The nanobody covered a largely nonpolar surface of VATF from Hepatospora eriocheir, formed by a helix, the loop that follows it, two nearby strands and the start of the C-terminal tail.

Target sequence: MSDYSIGVIGDEETIKGLKIGGVEDKGQNIIKVTEEDSKKHISTQFYSLINNKSVVMIFISEFAADKIKNEIDDYDRFIPSILKIPSRKL

Starting nanobody sequence: QVQLQESGGGLVQAGGSLRLSCAASGYTDGLFIMGWYRQAPGKEREFVAAIFSFGLTNYADSVKGRFTISRDNAKNTVYLQMNSLKPEDTAVYYCAAVDFSGGVTEYWGQGTQVTVSS

Predicted complex (target, then binder):
């Protein structure tokens, strides 16, 4: 079985929580973002991850997913799967 | 607040099997990840296995093919079936859980001893 990875686009807390679940940093699969990051930046990182052949799943923090809602809604591939992680409600 | 209670540890001969359980109680809505870590004397705590609420499983390389994690979401209980046990599997096994619903909160159990004799 090839080495597959799990992608993450999220804040520090989300990344820490996913690492408890065994999500490993393999160099280009974990992208830290904040609510101050632009839609363009988050979208660029999203497309980088879905084009990474090793990535089979992407966890994305809810705030980041909200910023690129159209890109996620238009996304139609089975792999990588895109899963939203609830974020802090303010 | 969530409390995790491990059970099923004990003494077993090499080649044998054990099944660990971890029951979560309290406000368990939103436990997205449940899993197991272990710590042998004089060593750092290490990842063993995890299961996500939607069924994805992750395993450490050292246990792949021998250990199986499963989850009963209705009972908020995670199980670790440990087969083909080796002396190097001897450790205190800790249950862990992660809740993302109100921010990221991690919970840890008290641990259960697993001892594998040669």
């Amino acid at each position: 079985m090839s080495d597959y990875s799990i992608g993450v686009i999220g804040d520090e807390e989300t990344i820490k929580g996913l690492k408890i679940g065994g999500v490993e940093d393999k160099g280009q699969n974990i992208i830290k973002v904040t609510e101050e990051d632009s839609k363009k930046h988050i979208s660029t990182q999203f497309y980088s991850l879905i084009n990474n052949k090793s990535v089979v799943m992407i966890f994305i923090s809810e705030f980041a997913a909200d910023k690129i809602k159209n890109e996620i809604d238009d996304y139609d591939r089975f792999i990588p799967s895109i899963l939203k992680i609830p974020s802090r409600k303010l | 607040q969530v409390q995790l209670q491990e059970s099923g540890g004990g003494l077993v001969q090499a080649g044998g099997s054990l099944r660990l359980s971890c029951a979560a109680s309290g406000y368990t809505d939103g436990l997205f990840i449940m899993g197991w870590y272990r710590q042998a004397p004089g060593k750092e705590r290490e990842f063993v296995a995890a299961i996500f609420s939607f069924g994805l499983t992750n395993y450490a390389d050292s246990v792949k093919g021998r250990f199986t994690i499963s989850r009963d979401n209705a009972k908020n209980t995670v199980y670790l079936q440990m087969n083909s046990l080796k002396p190097e599997d001897t450790a205190v096994y800790y249950c862990a859980a992660v809740d993302f619903s109100g921010g990221v909160t991690e919970y840890w159990g008290q641990g259960t001893q697993v001892t594998v004799s040669s």

All structures were modelled, and every effect on binding is a judgement computed from the predicted interface, not a measurement. Numbering is sequential along each chain, with no antibody scheme applied.

At the start, binder I33, Y37, F47, A50, V98, F100, V104 and E106 lay along the target's E13–G22 stretch, with Y37 and N58 hydrogen bonding to its backbone. Binder F32, F52, F54 and L56 covered the hydrophobic patch of target M57, F59, L83 and I85. Each trial changed the binder and was compared with the reference, the best design up to that point.

In trial 1, F54M+F100Y+G103N lowered predicted affinity. In CDR2, F54 had touched target M57, F59 and L83, whereas methionine reached only L83. In CDR3, Y100 hydrogen bonded to the backbone of target T14 and L18, where phenylalanine had made nonpolar contact, and position 103 still only grazed target R88. The new hydrogen bonds may not have offset the lost packing, but no change was isolated.

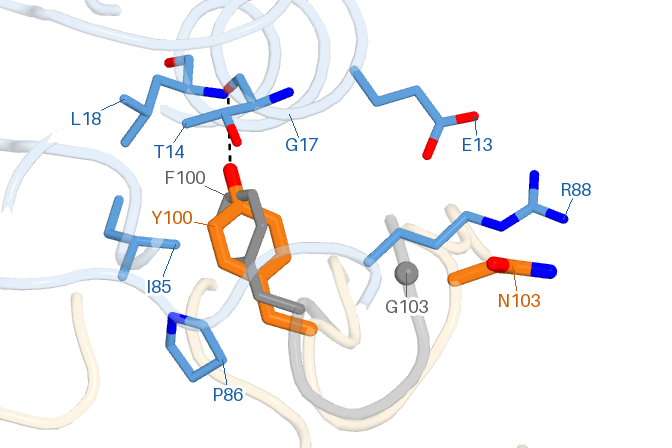
F100Y+G103N near target T14, G17, L18, I85 and R88, with old side chains gray, new ones orange and target residues blue. Dashes in these pictures mark polar contacts in a single prediction; the discussion ignores those that don't recur across predictions.

Trial 2, F54W, scored far below the reference. Phenylalanine had rested against target M57, F59 and L83, but with tryptophan the complex could not be modelled reliably. The larger ring was probably a poor fit for this patch.

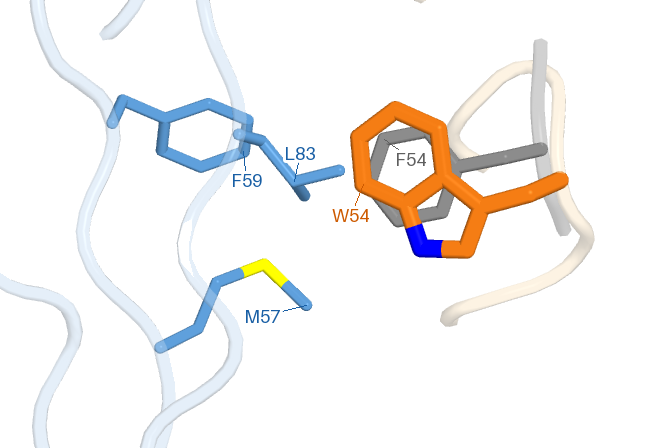
F54W beside target M57, F59 and L83.

Predicted affinity fell sharply with A50V in trial 3. The CDR2 alanine had sat against target G21, and the variant had no dependable binding arrangement. Glycine lets a partner come very close to the backbone, so there was probably no room for a branched side chain.

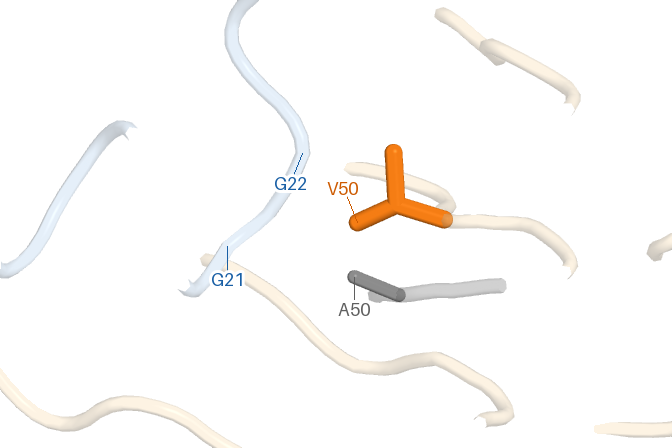
A50V opposite target G21 and G22.

Trial 4, S53W+L56F, scored above the reference. In CDR2, S53 had made no consistent contact, while tryptophan lay against target F59 and I85, which binder F32 no longer touched. F56 kept leucine's contact with target M57 and added I6, and binder N58 gained a hydrogen bond to the backbone of target G22. Fuller coverage of the hydrophobic patch was the likely benefit, and both changes were carried forward.

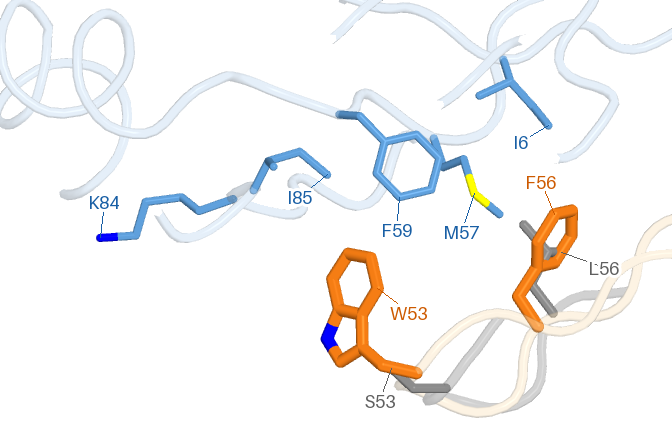
S53W+L56F with target I6, M57, F59 and I85.

F56I, in trial 5, was predicted to be harmful. Isoleucine retained target M57 but fell short of I6. Binder W53 also lost target F59 and I85, with binder F32 returning to I85. The ring at 56 therefore appeared both to extend the interface and to support the placement of W53.

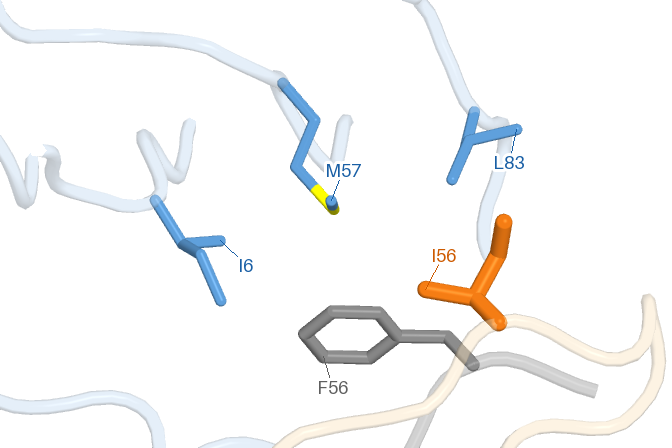
F56I near target I6, M57 and L83.

In trial 6, F52M caused a large fall in predicted affinity. This CDR2 phenylalanine had spanned target G21 and F59, while methionine touched I6 and F59. Contacts also disappeared between binder I33 and target L18, binder F47 and target G21, and binder W53 and target I85. The rigid ring may have helped seat the binder across both helix and strands.

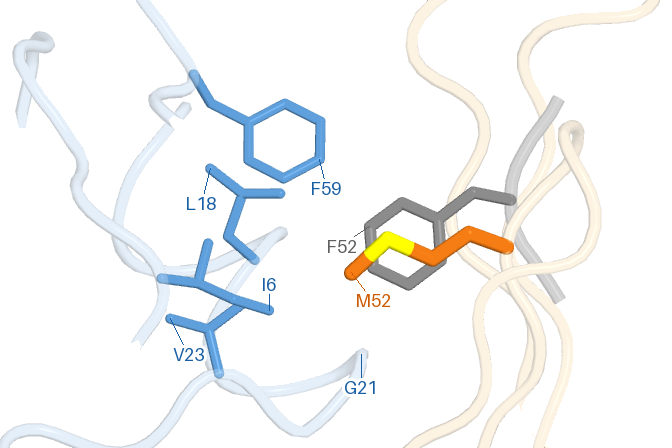
F52M among target I6, L18, G21, V23 and F59.

Trial 7, Y27W+F100L+G103R, scored below the reference. Position 27 in CDR1 had no lasting contact in either form, and R103 merely brushed target E13 and R88. L100 kept target G17, L18 and I85 but lost T14. Binder L31 reached I85, while binder I33, F52 and W53 lost target L18, G21 and I85, respectively. The smaller side chain at 100 may have loosened the fit, though it was not tested alone.

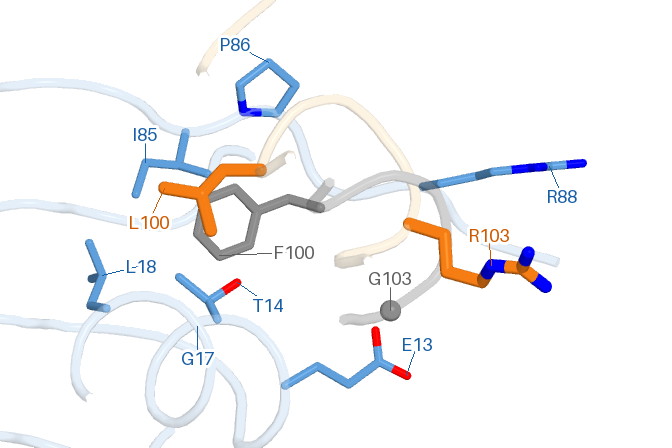
F100L+G103R with target E13, T14, G17, L18, I85 and R88.

F52L+S101Q was predicted to be very harmful in trial 8. Binder F52 had contacted target G21 and F59, and S101 in CDR3 had touched R88, but the variant could not be placed with confidence. The result was consistent with a need for the ring at 52, although glutamine may have contributed.

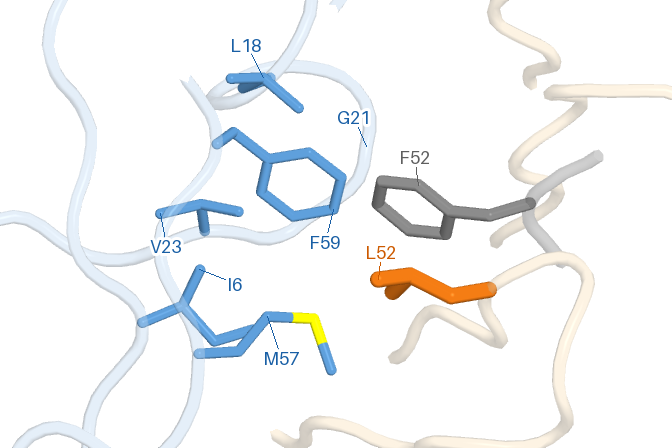
F52L near target L18, G21, M57 and F59.

With I33R+G103P in trial 9, predicted affinity dropped steeply. I33 in CDR1 had nestled against target L18 and G21, and G103 had only skimmed E13. No reliable complex emerged. Arginine may have forced a long, charged group into a close nonpolar contact, and proline may have constrained CDR3.

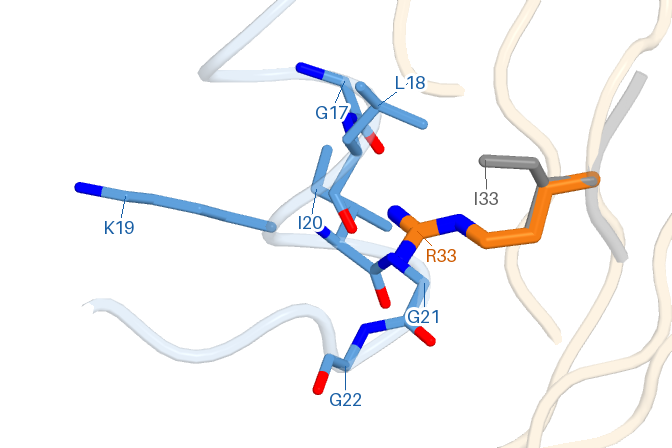
I33R near target L18 and G21, with the variant overlaid on the earlier design's pose.

In trial 10, S101T raised predicted affinity. Serine had rested against target R88, whereas threonine only lightly touched P86 and K89, so the contacts did not explain the gain. This variant became the reference.

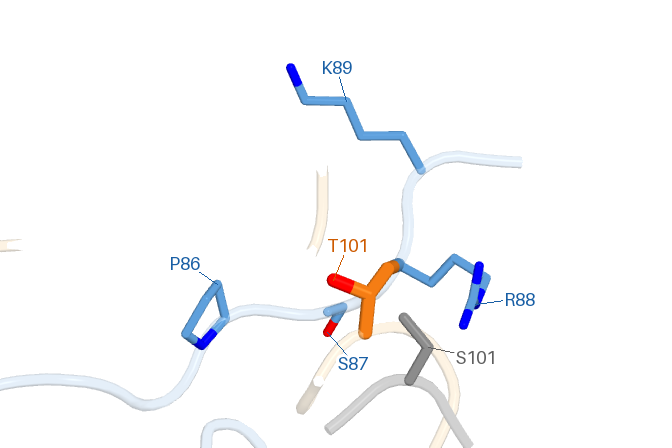
S101T alongside target P86, S87, R88 and K89.

Trial 11, F100W, scored below the reference. Tryptophan kept target G17, L18 and I85 and added T14, which phenylalanine did not reach in this reference. However, binder W53 lost target F59 and binder V98 lost G17. The bulkier ring seemed to gain its contact at the expense of others.

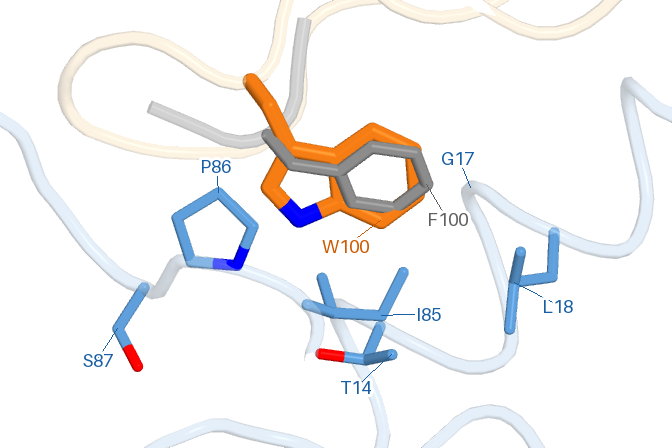
F100W with target T14, G17, L18 and I85.

Trial 12, I33R+A50T, was predicted to be strongly harmful. Both original side chains had touched target G21, with I33 also on L18, and the variant yielded no trustworthy model of the complex. As in trials 3 and 9, crowding around G21 was a plausible cause, here compounded by added polarity.

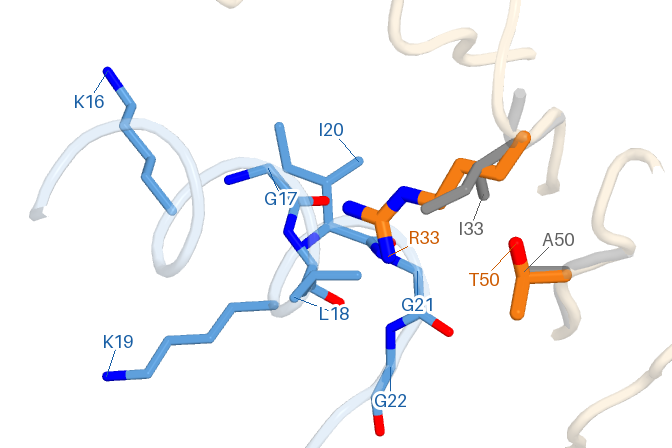
I33R+A50T facing target K16 through G22, with the variant superimposed on the earlier design's pose.

Predicted affinity fell markedly in trial 13 with F54K+A96W. F54 had covered target M57, F59 and L83, and A96 at the base of CDR3 had just reached I20. The variant's placement was uncertain. Either a charge on the hydrophobic patch or a bulky ring in place of alanine could have been responsible.

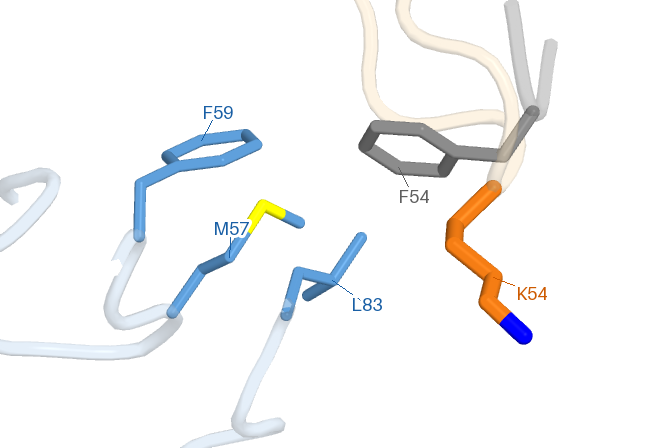
F54K beside target M57, F59 and L83.

In trial 14, F32Y+T101G+E106D left predicted affinity about unchanged. Y32 in CDR1 reached target P86, where phenylalanine had held no stable contact, while G101 gave up threonine's light touch on P86 and K89. D106 lay against target I20 as glutamate had. The effects were either small or offsetting, and the changes were not kept.

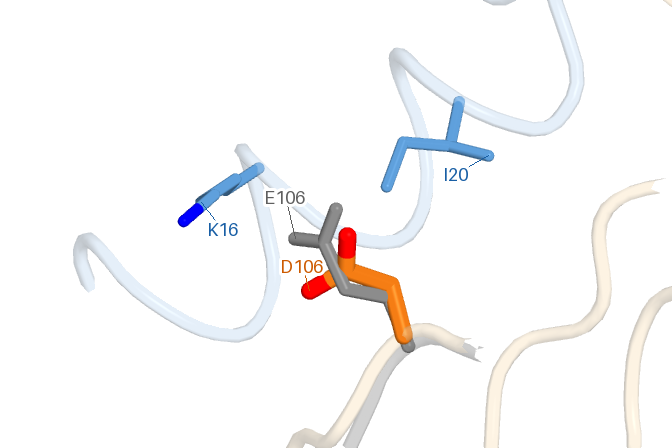
E106D near target K16 and I20.

Trial 15, F56L+G103Y, scored well below the reference. Leucine kept target M57 but lost I6, as isoleucine had, and binder F32 again touched target I85. Y103 met target R88, where glycine had made no regular contact. Losing the ring at 56 probably contributed, but tyrosine may also have disturbed CDR3.

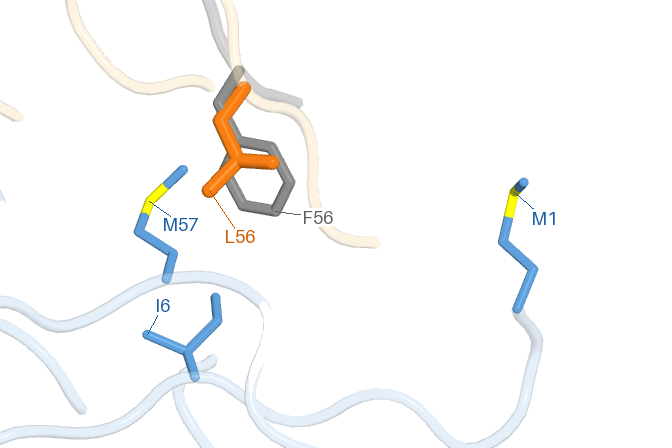
F56L with target M1, I6 and M57.

F32D+F54M+G102Y, in trial 16, was predicted to be helpful. Unlike F32, aspartate engaged the target's tail, touching P86 and forming a salt bridge with R88. In CDR3, G102 had only grazed target S87 and R88, whereas tyrosine lay against R88 and K89. M54 kept target F59 and L83 but lost M57, and binder W53 gained P86. An acid and an aromatic ring suit a tail bearing long, basic side chains, which probably explained the gain. F54M had also appeared in the lower-scoring trial 1, so it may simply have been tolerated. All three changes entered the reference.

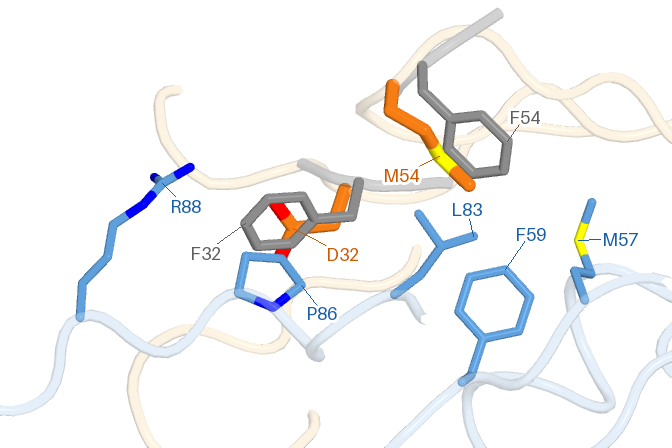
F32D+F54M with target M57, F59, L83, P86 and R88.

In trial 17, predicted affinity fell with N58V+Y102F. Valine touched target G22 but could not replace asparagine's hydrogen bonds to the backbone of G21 and G22. F102 lost target K89 and scarcely reached R88, and binder Y37 lost a hydrogen bond to the backbone of target K19. Both changes removed polar groups, and either could have accounted for the decline.

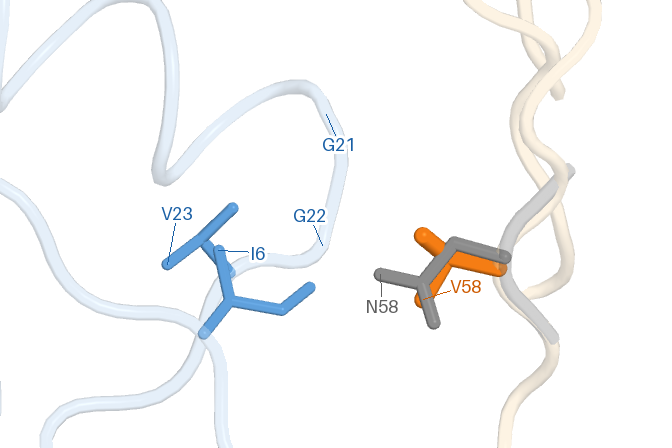
N58V near target I6, G21, G22 and V23.

Trial 18, D32M+W53F+M54Q, scored far below the reference. M32 kept target P86 but lost the salt bridge to R88. F53 held none of tryptophan's contacts with target F59, I85 and P86, and Q54 retained L83 but not F59. Binder F100 also lost target P86. Charge pairing and hydrophobic coverage were reduced together, so their shares could not be separated.

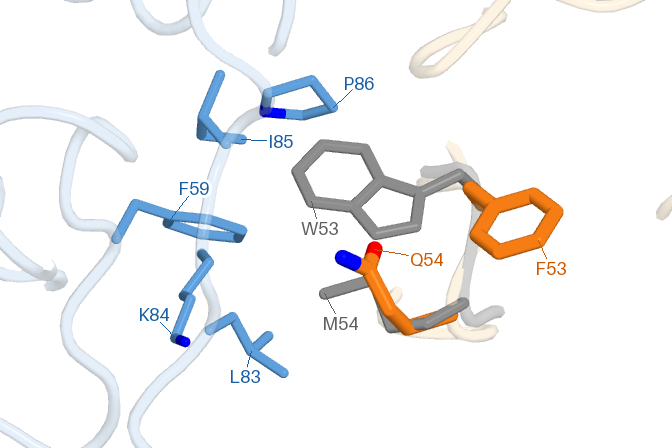
W53F+M54Q with target F59, L83, I85 and P86.

The best design overall came from trial 16 and carried F32D+S53W+F54M+L56F+S101T+G102Y. It scored far above the starting nanobody, with a confidently predicted interface that also included backbone hydrogen bonds linking binder D29 and T101 to target R88.

Final nanobody sequence: QVQLQESGGGLVQAGGSLRLSCAASGYTDGLDIMGWYRQAPGKEREFVAAIFWMGFTNYADSVKGRFTISRDNAKNTVYLQMNSLKPEDTAVYYCAAVDFTYGVTEYWGQGTQVTVSS

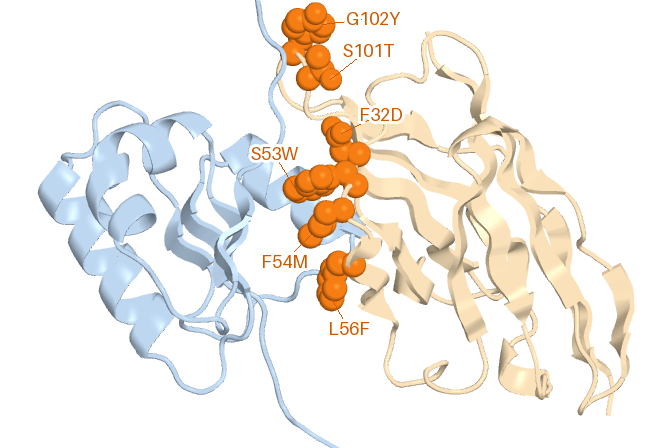
The whole final complex, with the target pale blue, the binder pale orange and side chains that differ from the start as orange spheres.

Along the target's helix, the predictions favored a close nonpolar fit, with alanine at binder position 50 and isoleucine at 33 facing G21, and phenylalanine at 100 over G17, L18 and I85. Binder Y37 and N58 supplied hydrogen bonds to the target backbone from K19 to G22. On the hydrophobic patch, the predictions favored aromatic side chains: binder F52 spanning G21 and F59, W53 over F59, I85 and P86, and F56 reaching I6 and M57. Position 54 accepted a medium-sized hydrophobic residue, phenylalanine or, in the final setting, methionine. At the target's basic tail, the preferred design had aspartate at 32, threonine at 101 and tyrosine at 102, although only threonine was tested alone.

The predictions argued against added bulk at binder positions 50, 54 and 100, and against aliphatic replacements for the rings at 52 and 56. With less certainty, because the changes came in combinations, they also disfavored arginine at 33, polar or charged residues at 54, removing the hydrogen bonding side chain at 58, and replacing the glycine at 103.